Designing an antibody against an HPr family phosphocarrier protein

A phenylalanine on the first strand of this target, an HPr family phosphocarrier protein from Pumilibacter, offered an aromatic ring for an antibody Fv to gather around. Charged residues lay beside it and on nearby helices.

Target sequence: MVFKETAVGRVFTHTDAQQIVGRCMRYDSEITFEMGTKKINGKSLMGVISMALKSDDVVTVIAKGDDQEDALAAAVKMLSAKHPE

Starting Fv: VH: EVQLLESGGGVVQPGGSLRLSCAASGFDFSRSAMNWVRQAPGRGLEWVSAIEGSEGTTYYADSVKGRFTISRDNSKNTLYLQMNSLRAEDTAVYYCAKDEYLSTPKGRIEKIVYWGQGTLVTVSS VL: DIVMTQSPLSLPVTPGEPASISCRSSQSLLMTIGYNALDWYLQKPGQSPQLLIYLVSNRFSGVPDRFSGSGSGTDFTLKISRVEAEDVGVYYCMQDKTEPPTFGQGTRLEIK

Predicted starting complex, target first:
């Protein structure tokens, strides 16, 4: 599996959480977001909402599977973006 | 075998422009994160810019934001650094560098591993 | 930016003797996954930098076991148990926990 720590780029609305989860769902890999002691499934809308992501929060993204590098890059891009895609 | 070869360095006046190139071979360039790191004469190392392979996200040091643009041409296996509005403090050897996934007990993490020989940029009147 | 401070800046060593280089960061390098994002590079005379140690204590492929790293948080150390002539060069610590990645100012190791 692969991992990268990133800073969250903006306050995440419910719509932002839906977009991240939808993007993560495109990958076969398992995707985990770690923040503090929380370990959240990146494909779980309720999980991502519960993180209450905001600017400069520090999140480790962990991806495991056949497309893990692509999954990691996509999740990191979505979390660190200053503006919605 | 990973090979990185920088070119395009030279002498330029303040306010001028240069484009550096880095020819890459021996790896899947399109999926690799690439960096520019510079070293002023007799000085230490300074990270300048990076571009991700998969998503193409770009990053810049504050000292070069708005003046330098990193880009890649995957069809030519070439990394570029467009340097505009050059200043005397931009005088340095510029290294092209490639990330590699390195193993840990908890998974693999990207670290800068492979470096080219560097190309000298001199900004003087 | 995280400031990386190395000590000493110049390190003359007799061959066969140990050497120790200190690196201090202005902020903790501890990642949420439990690793510290501190790497060591060596630049030999006339060469490009090369990775020695990543994440405090992991030797990169081909690096001799006389090199070891330790530390956590803000204080880190590179040790060479028995310096050899080929170890001459400038040693840099580097953090990539927080953008931008930043290097220490370098420690020049020389044979006296």
């Amino acid at each position: 599996m692969v991992f990268k720590e990133t800073a969250v780029g903006r306050v995440f609305t419910h719509t932002d959480a839906q977009q991240i989860v939808g993007r993560c769902m495109r990958y076969d890999s398992e995707i985990t977001f770690e923040m503090g002691t929380k370990k959240i499934n990146g494909k779980s809308l309720m999980g991502v909402i519960s993180m209450a992501l905001k600017s400069d929060d520090v999140v480790t993204v962990i991806a495991k599977g056949d497309d893990q590098e692509d999954a990691l890059a996509a999740a990191v891009k979505m979390l660190s973006a200053k503006h919605p895609e | 075998e990973v090979q990185l070869l920088e070119s395009g360095g030279g002498v330029v006046q303040p306010g001028g422009s240069l484009r550096l190139s880095c020819a890459a071979s021996g790896f899947d360039f399109s999926r690799s994160a690439m960096n520019w790191v510079r070293q002023a004469p007799g000085r230490g190392l300074e990270w300048v810019s990076a571009i991700e392979g998969s998503e193409g996200t770009t990053y810049y040091a504050d000292s070069v934001k708005g003046r330098f643009t990193i880009s890649r041409d995957n069809s030519k296996n070439t990394l570029y650094l467009q340097m505009n509005s050059l200043r005397a403090e931009d005088t340095a050897v510029y290294y092209c560098a490639k990330d590699e996934y390195l193993s840990t007990p908890k998974g693999r993490i990207e670290k800068i591993v492979y470096w080219g020989q560097g190309t000298l940029v001199t900004v003087s009147s | 930016d995280i400031v990386m401070t190395q000590s000493p800046l110049s390190l003359p060593v007799t061959p066969g003797e140990p050497a120790s280089i200190s690196c201090r960061s202005s902020q903790s390098l501890l990642m949420t996954i439990g690793y510290n994002a501190l790497d060591w590079y060596l630049q030999k005379p006339g060469q490009s930098p090369q990775l020695l140690i990543y994440l405090v204590s992991n030797r990169f492929s081909g690096v001799p076991d006389r090199f070891s790293g330790s530390g956590s948080g803000t204080d880190f150390t590179l040790k060479i148990s028995r310096v050899e002539a080929e170890d001459v060069g400038v040693y840099y610590c580097m953090q990539d926990k927080t953008e931008p990645p930043t290097f220490g100012q370098g420690t020049r190791l020389e044979i006296k």

All structures and outcomes here were computed, and none was tested experimentally. Numbering is sequential along each chain. Antibody residues are labelled heavy or light, and unlabelled residues are the target's.

At the start, heavy Thr104 and Ile109 and light Met31, Ile33 and Tyr35 surrounded target Phe3. Each variant was compared with the parent sequence, the best design up to that point.

1. Heavy Glu52 to Tyr, Ser54 to Asn, Tyr101 to Arg and Lys106 to Gln came out far behind in the prediction. In the parent, heavy Glu52 formed a salt bridge with Lys4 and heavy Tyr101 lay against Val2 and Glu69, while the other two only grazed the target. The variant had no reliable pose to explain the loss.

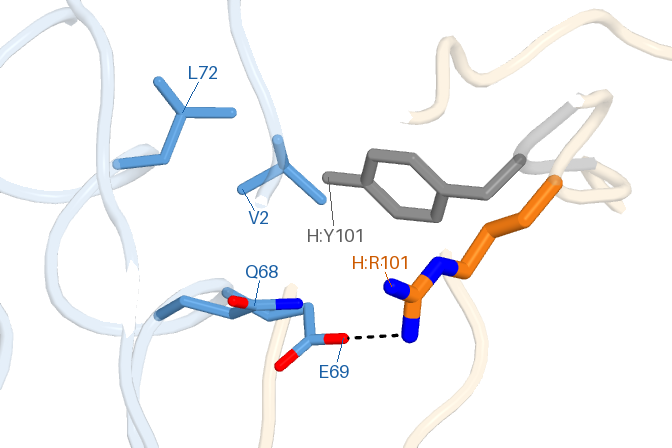
Heavy Tyr101 to Arg near Val2 and Glu69, with the old side chain gray, the new one orange and target residues blue. Each close-up shows one of several predicted models, with close polar atoms joined by dashes; the description keeps to bonds found in a majority of the models.

2. Heavy Arg108 to Lys, with light Asn58 to Tyr, Phe60 to Ala and Lys97 to Phe, was predicted to diminish binding greatly. Heavy Lys108 kept the backbone hydrogen bonds to Met1 and Phe3 but lost arginine's Val2 packing and Glu69 salt bridge. Light Phe97 touched Glu5 but could not pair with its charge. Either loss may have mattered; light 58 and 60 made no lasting contact.

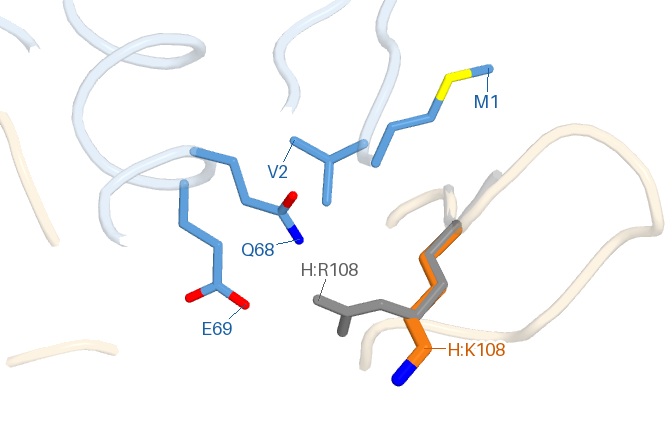
Heavy Arg108 to Lys beside Met1, Val2 and Glu69.

3. With heavy Glu52 to Thr and Tyr101 to Arg, the prediction fell far behind. No dependable pose emerged. Threonine removed the charge facing Lys4, and arginine, though a plausible partner for Glu69, may have covered Val2 less well than a ring.

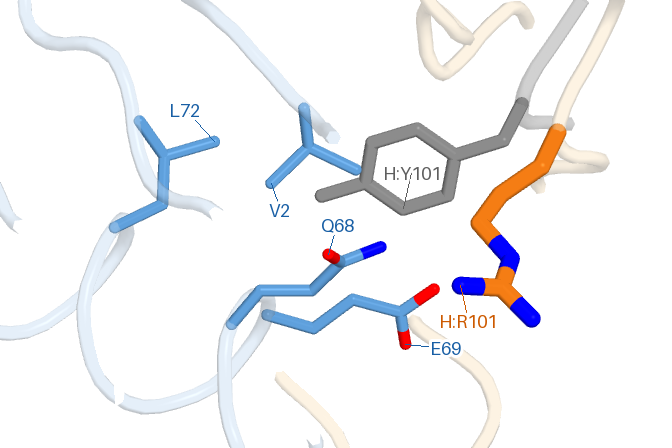
Heavy Tyr101 to Arg near Val2, Glu69 and Leu72.

4. Heavy Thr104 to Val and light Thr32 to Gln came out ahead in the prediction and entered the parent sequence. Heavy Val104 still met Phe3, now with a wholly nonpolar side chain. Light Gln32 kept the hydrogen bonds to Glu5 and Thr60, and its longer reach added packing on Val58 and bonds to the Gly36 and Val58 backbones. Either substitution could account for the gain.

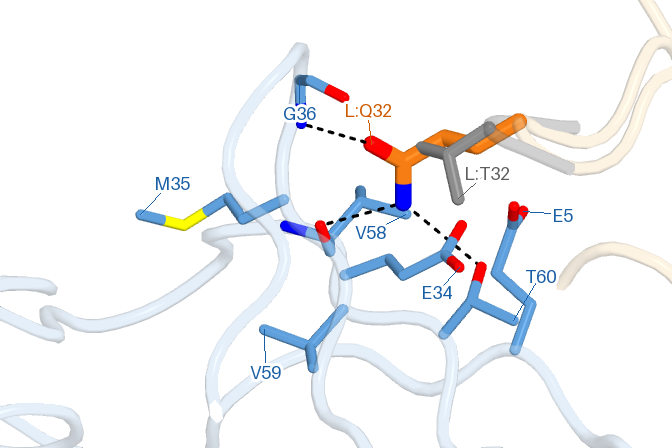
Light Thr32 to Gln among Glu5, Gly36, Val58 and Thr60.

5. Light Ile33 to Ala alone was predicted to boost binding, and was carried forward. Isoleucine had rested on Phe3, which alanine only brushed. Heavy Lys106 now packed on that ring and formed a salt bridge with Glu34, and heavy Ser54 settled against Asp70, although light Gln32 left Val58. The smaller side chain probably let the loops seat better.

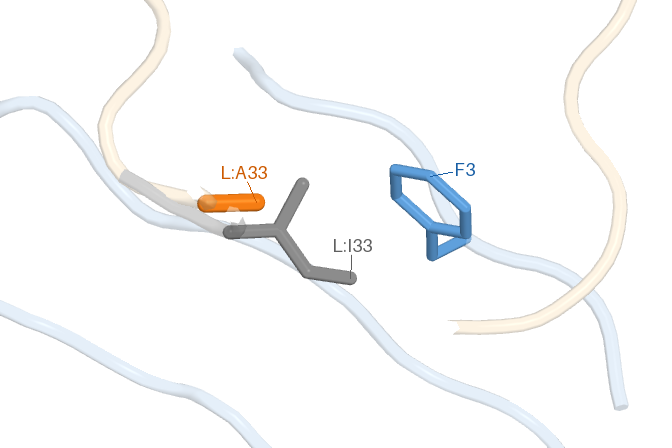
Light Ile33 to Ala beside Phe3.

6. Heavy Tyr101 to Arg, Lys106 to Arg and Arg108 to Tyr, plus light Ala33 to Val, came out far behind in the prediction. These substitutions disturbed the cover over Val2 and Phe3 and the Glu34 partner all at once. Without a credible pose, the cause stayed unresolved.

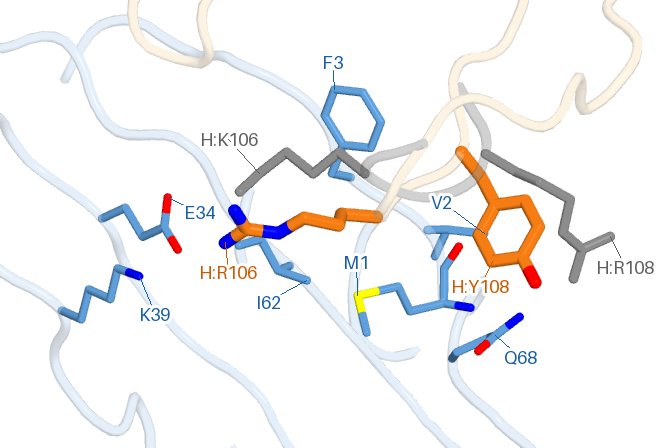
Heavy Lys106 to Arg and Arg108 to Tyr, laid onto the parent's pose near Val2, Phe3 and Glu34.

7. Heavy Val104 to Thr and light Gln32 to Thr were predicted to diminish binding. Heavy Thr104 stayed on Phe3. Light Thr32 bonded to Glu5 and Thr60 but lost glutamine's packing on Met35 and its bonds to the Glu34 and Gly36 backbones, and the salt bridge from light Lys97 to Glu5 vanished. This reversal supported the earlier pair without separating its members.

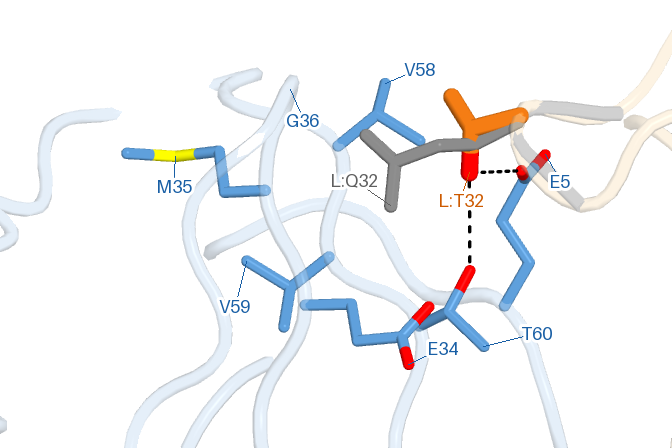
Light Gln32 to Thr near Glu5, Glu34, Met35 and Gly36.

8. For heavy Lys106 to Trp and Ile109 to Leu, with light Gln32 to Leu and Ala33 to Met, the prediction was far behind the parent's. Both heavy replacements and light Met33 packed on Phe3, and light Leu32 lay against Val58 and Val59. However, the Glu34 and Glu5 salt bridges disappeared, along with glutamine's side-chain hydrogen bonds. Nonpolar packing apparently could not replace those polar partners.

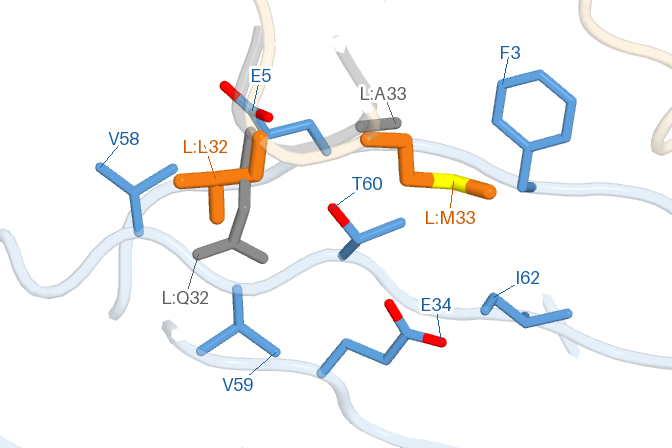
Light Gln32 to Leu and Ala33 to Met near Phe3, Val58, Val59 and Thr60.

9. Heavy Arg108 to Val with light Tyr35 to Phe was predicted to diminish binding sharply. Valine shortened the side chain covering Val2, while phenylalanine removed only a hydroxyl from a ring touching Phe3. The first was the larger chemical change, but no trustworthy pose was available to interpret.

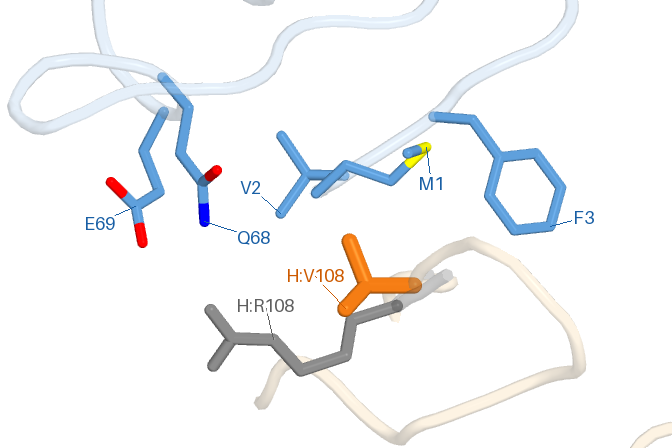
Heavy Arg108 to Val, laid onto the parent's pose near Met1, Val2 and Phe3.

10. Heavy Glu52 to Trp, Val104 to Leu, Gly107 to Ile and Arg108 to Trp came out far behind in the prediction. The pose was uncertain. Every side chain grew, including those at Phe3 and along the target's first strand, so crowding was one possible cause.

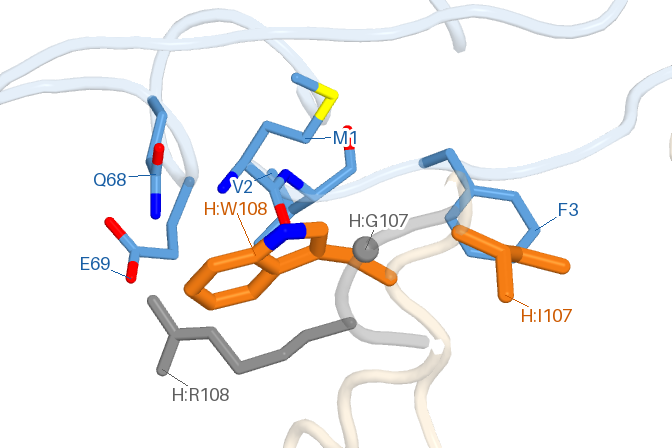
Heavy Arg108 to Trp and Gly107 to Ile, laid onto the parent's pose near Met1, Val2 and Phe3.

11. Heavy Asp28 to Thr, with light Val56 to Ala, Asn58 to Tyr and Asp96 to Gly, came out ahead in the prediction and became the parent sequence. None of these positions touched the target steadily before or after, so contacts did not explain the gain. Removing two negative charges might have helped near this acidic site.

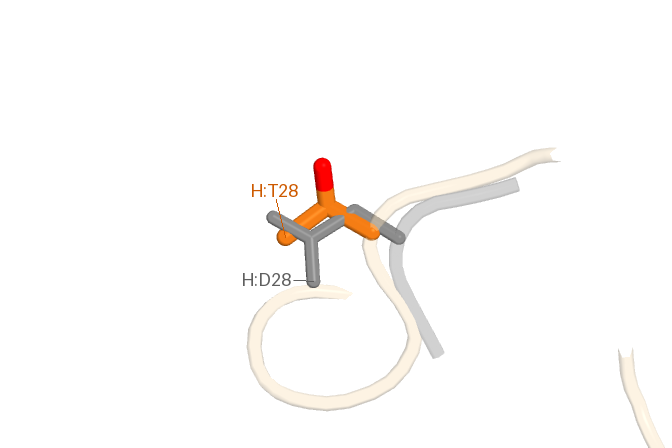
Heavy Asp28 to Thr, with no target residue close enough to draw.

12. Heavy Arg108 to Ile alone was predicted to diminish binding greatly. In the parent, arginine bonded backbone to backbone with Met1 and Phe3, lay along Val2 and paired with Glu69. Isoleucine gave no convincing pose. This isolated substitution showed that the side chain mattered to the prediction, probably through its reach and charged tip, which even lysine had not matched in its contacts.

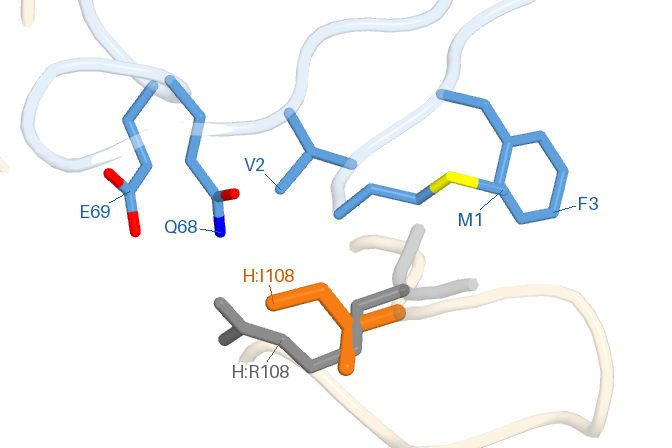
Heavy Arg108 to Ile near Met1, Val2, Phe3 and Glu69.

13. Heavy Thr57 to Ser, Lys106 to Arg and Arg108 to Thr, with light Gln32 to Thr, fell far behind in the prediction. Heavy Thr108 kept the backbone pairing but lost Val2 and Glu69. Heavy Arg106 held Glu34, yet left Phe3 and Ile62 and approached the like-charged Lys39. Light Thr32 again missed Glu34, Met35 and Gly36, while heavy 57 still only skimmed Lys77.

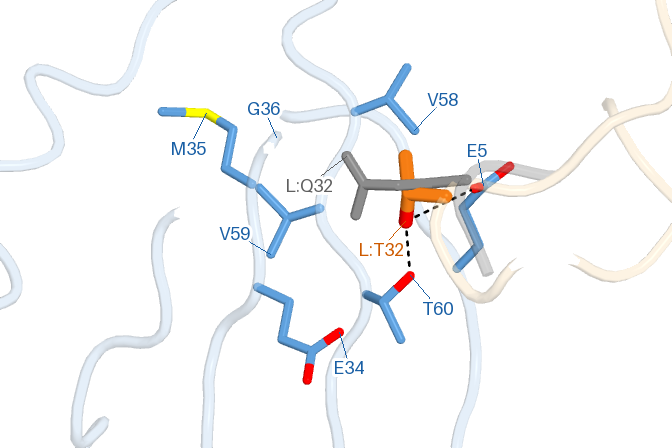
Light Gln32 to Thr near Glu34, Met35, Gly36 and Val58.

14. A large drop in binding was predicted for heavy Glu52 to Tyr, Glu55 to Tyr, Lys106 to Phe and Arg108 to Ile. No reliable pose was found. Aromatic rings could not reproduce the salt bridges from heavy Glu55 to Arg23 and Lys77, or from heavy Lys106 to Glu34. However, heavy Ile108 had caused a large drop by itself, so their cost remained unknown.

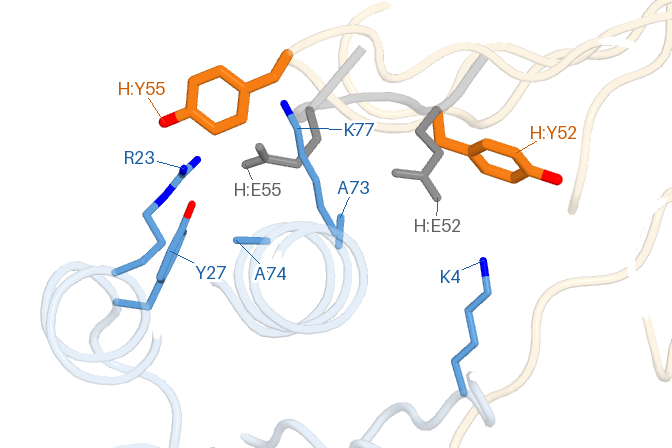
Heavy Glu55 to Tyr and Glu52 to Tyr, laid onto the parent's pose near Lys4, Arg23 and Lys77.

15. Heavy Arg31 to Gln, Glu52 to Tyr, Ser54 to Val and Tyr101 to Ile came out far behind in the prediction. Heavy Ile101 still covered Val2 and Glu69, and heavy Tyr52 gained packing on Ala73. Heavy Gln31 lost a faint contact with Asp70, and heavy Val54 bonded to it only through backbone. Heavy Glu55 slipped from its packing on Ala73, Ala74 and Lys77 toward Asp70, where charge repulsion may have contributed.

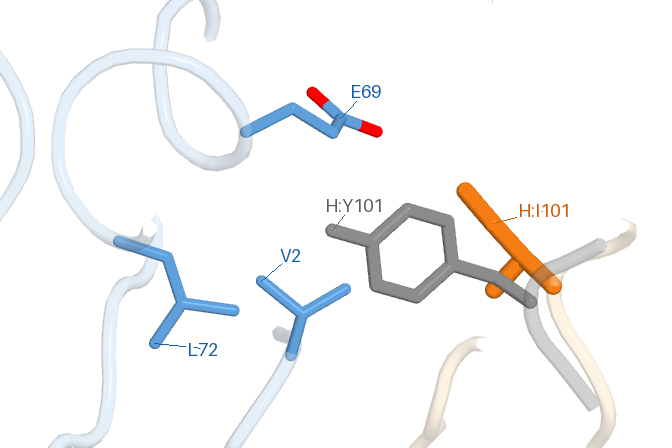
Heavy Tyr101 to Ile near Val2, Glu69 and Leu72.

The best design was variant 11, which came out far ahead of the start in the prediction, with a confidently modelled interface. It carried heavy Thr28 and Val104 and light Gln32, Ala33, Ala56, Tyr58 and Gly96.

Final Fv: VH: EVQLLESGGGVVQPGGSLRLSCAASGFTFSRSAMNWVRQAPGRGLEWVSAIEGSEGTTYYADSVKGRFTISRDNSKNTLYLQMNSLRAEDTAVYYCAKDEYLSVPKGRIEKIVYWGQGTLVTVSS VL: DIVMTQSPLSLPVTPGEPASISCRSSQSLLMQAGYNALDWYLQKPGQSPQLLIYLASYRFSGVPDRFSGSGSGTDFTLKISRVEAEDVGVYYCMQGKTEPPTFGQGTRLEIK

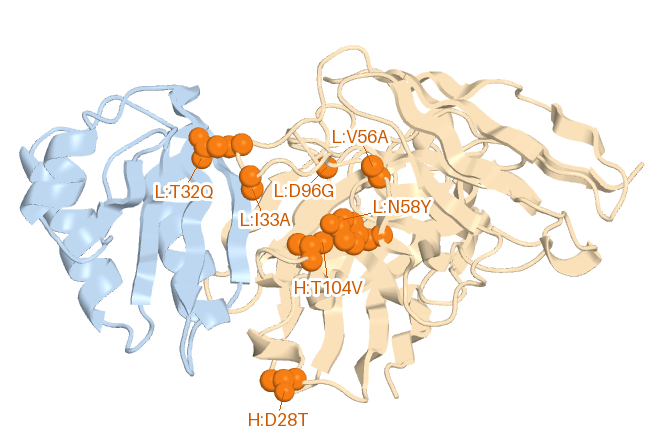
The final complex, with the target pale blue, the antibody pale orange and side chains that differ from the start as orange spheres.

The predictions favored surrounding Phe3 with heavy Val104, Lys106 and Ile109 and light Tyr35, while keeping light 33 small. They favored arginine at heavy 108, spanning Val2 and Glu69 beside heavy Tyr101. That arginine and light Ala33 had the clearest support, since both positions were tested singly.

Around this core, the favored design used polar partners: a long amide at light 32 for Thr60 and the Glu34 and Gly36 backbones, and lysines at heavy 106 and light 97 for Glu34 and Glu5. On the helical side, heavy Glu55 paired with Arg23 and Lys77, and heavy Ser54 bonded to Asp70. The predictions argued against replacing heavy Arg108, enlarging light Ala33 or trading these polar partners for nonpolar bulk, though that last lesson rested on combined substitutions.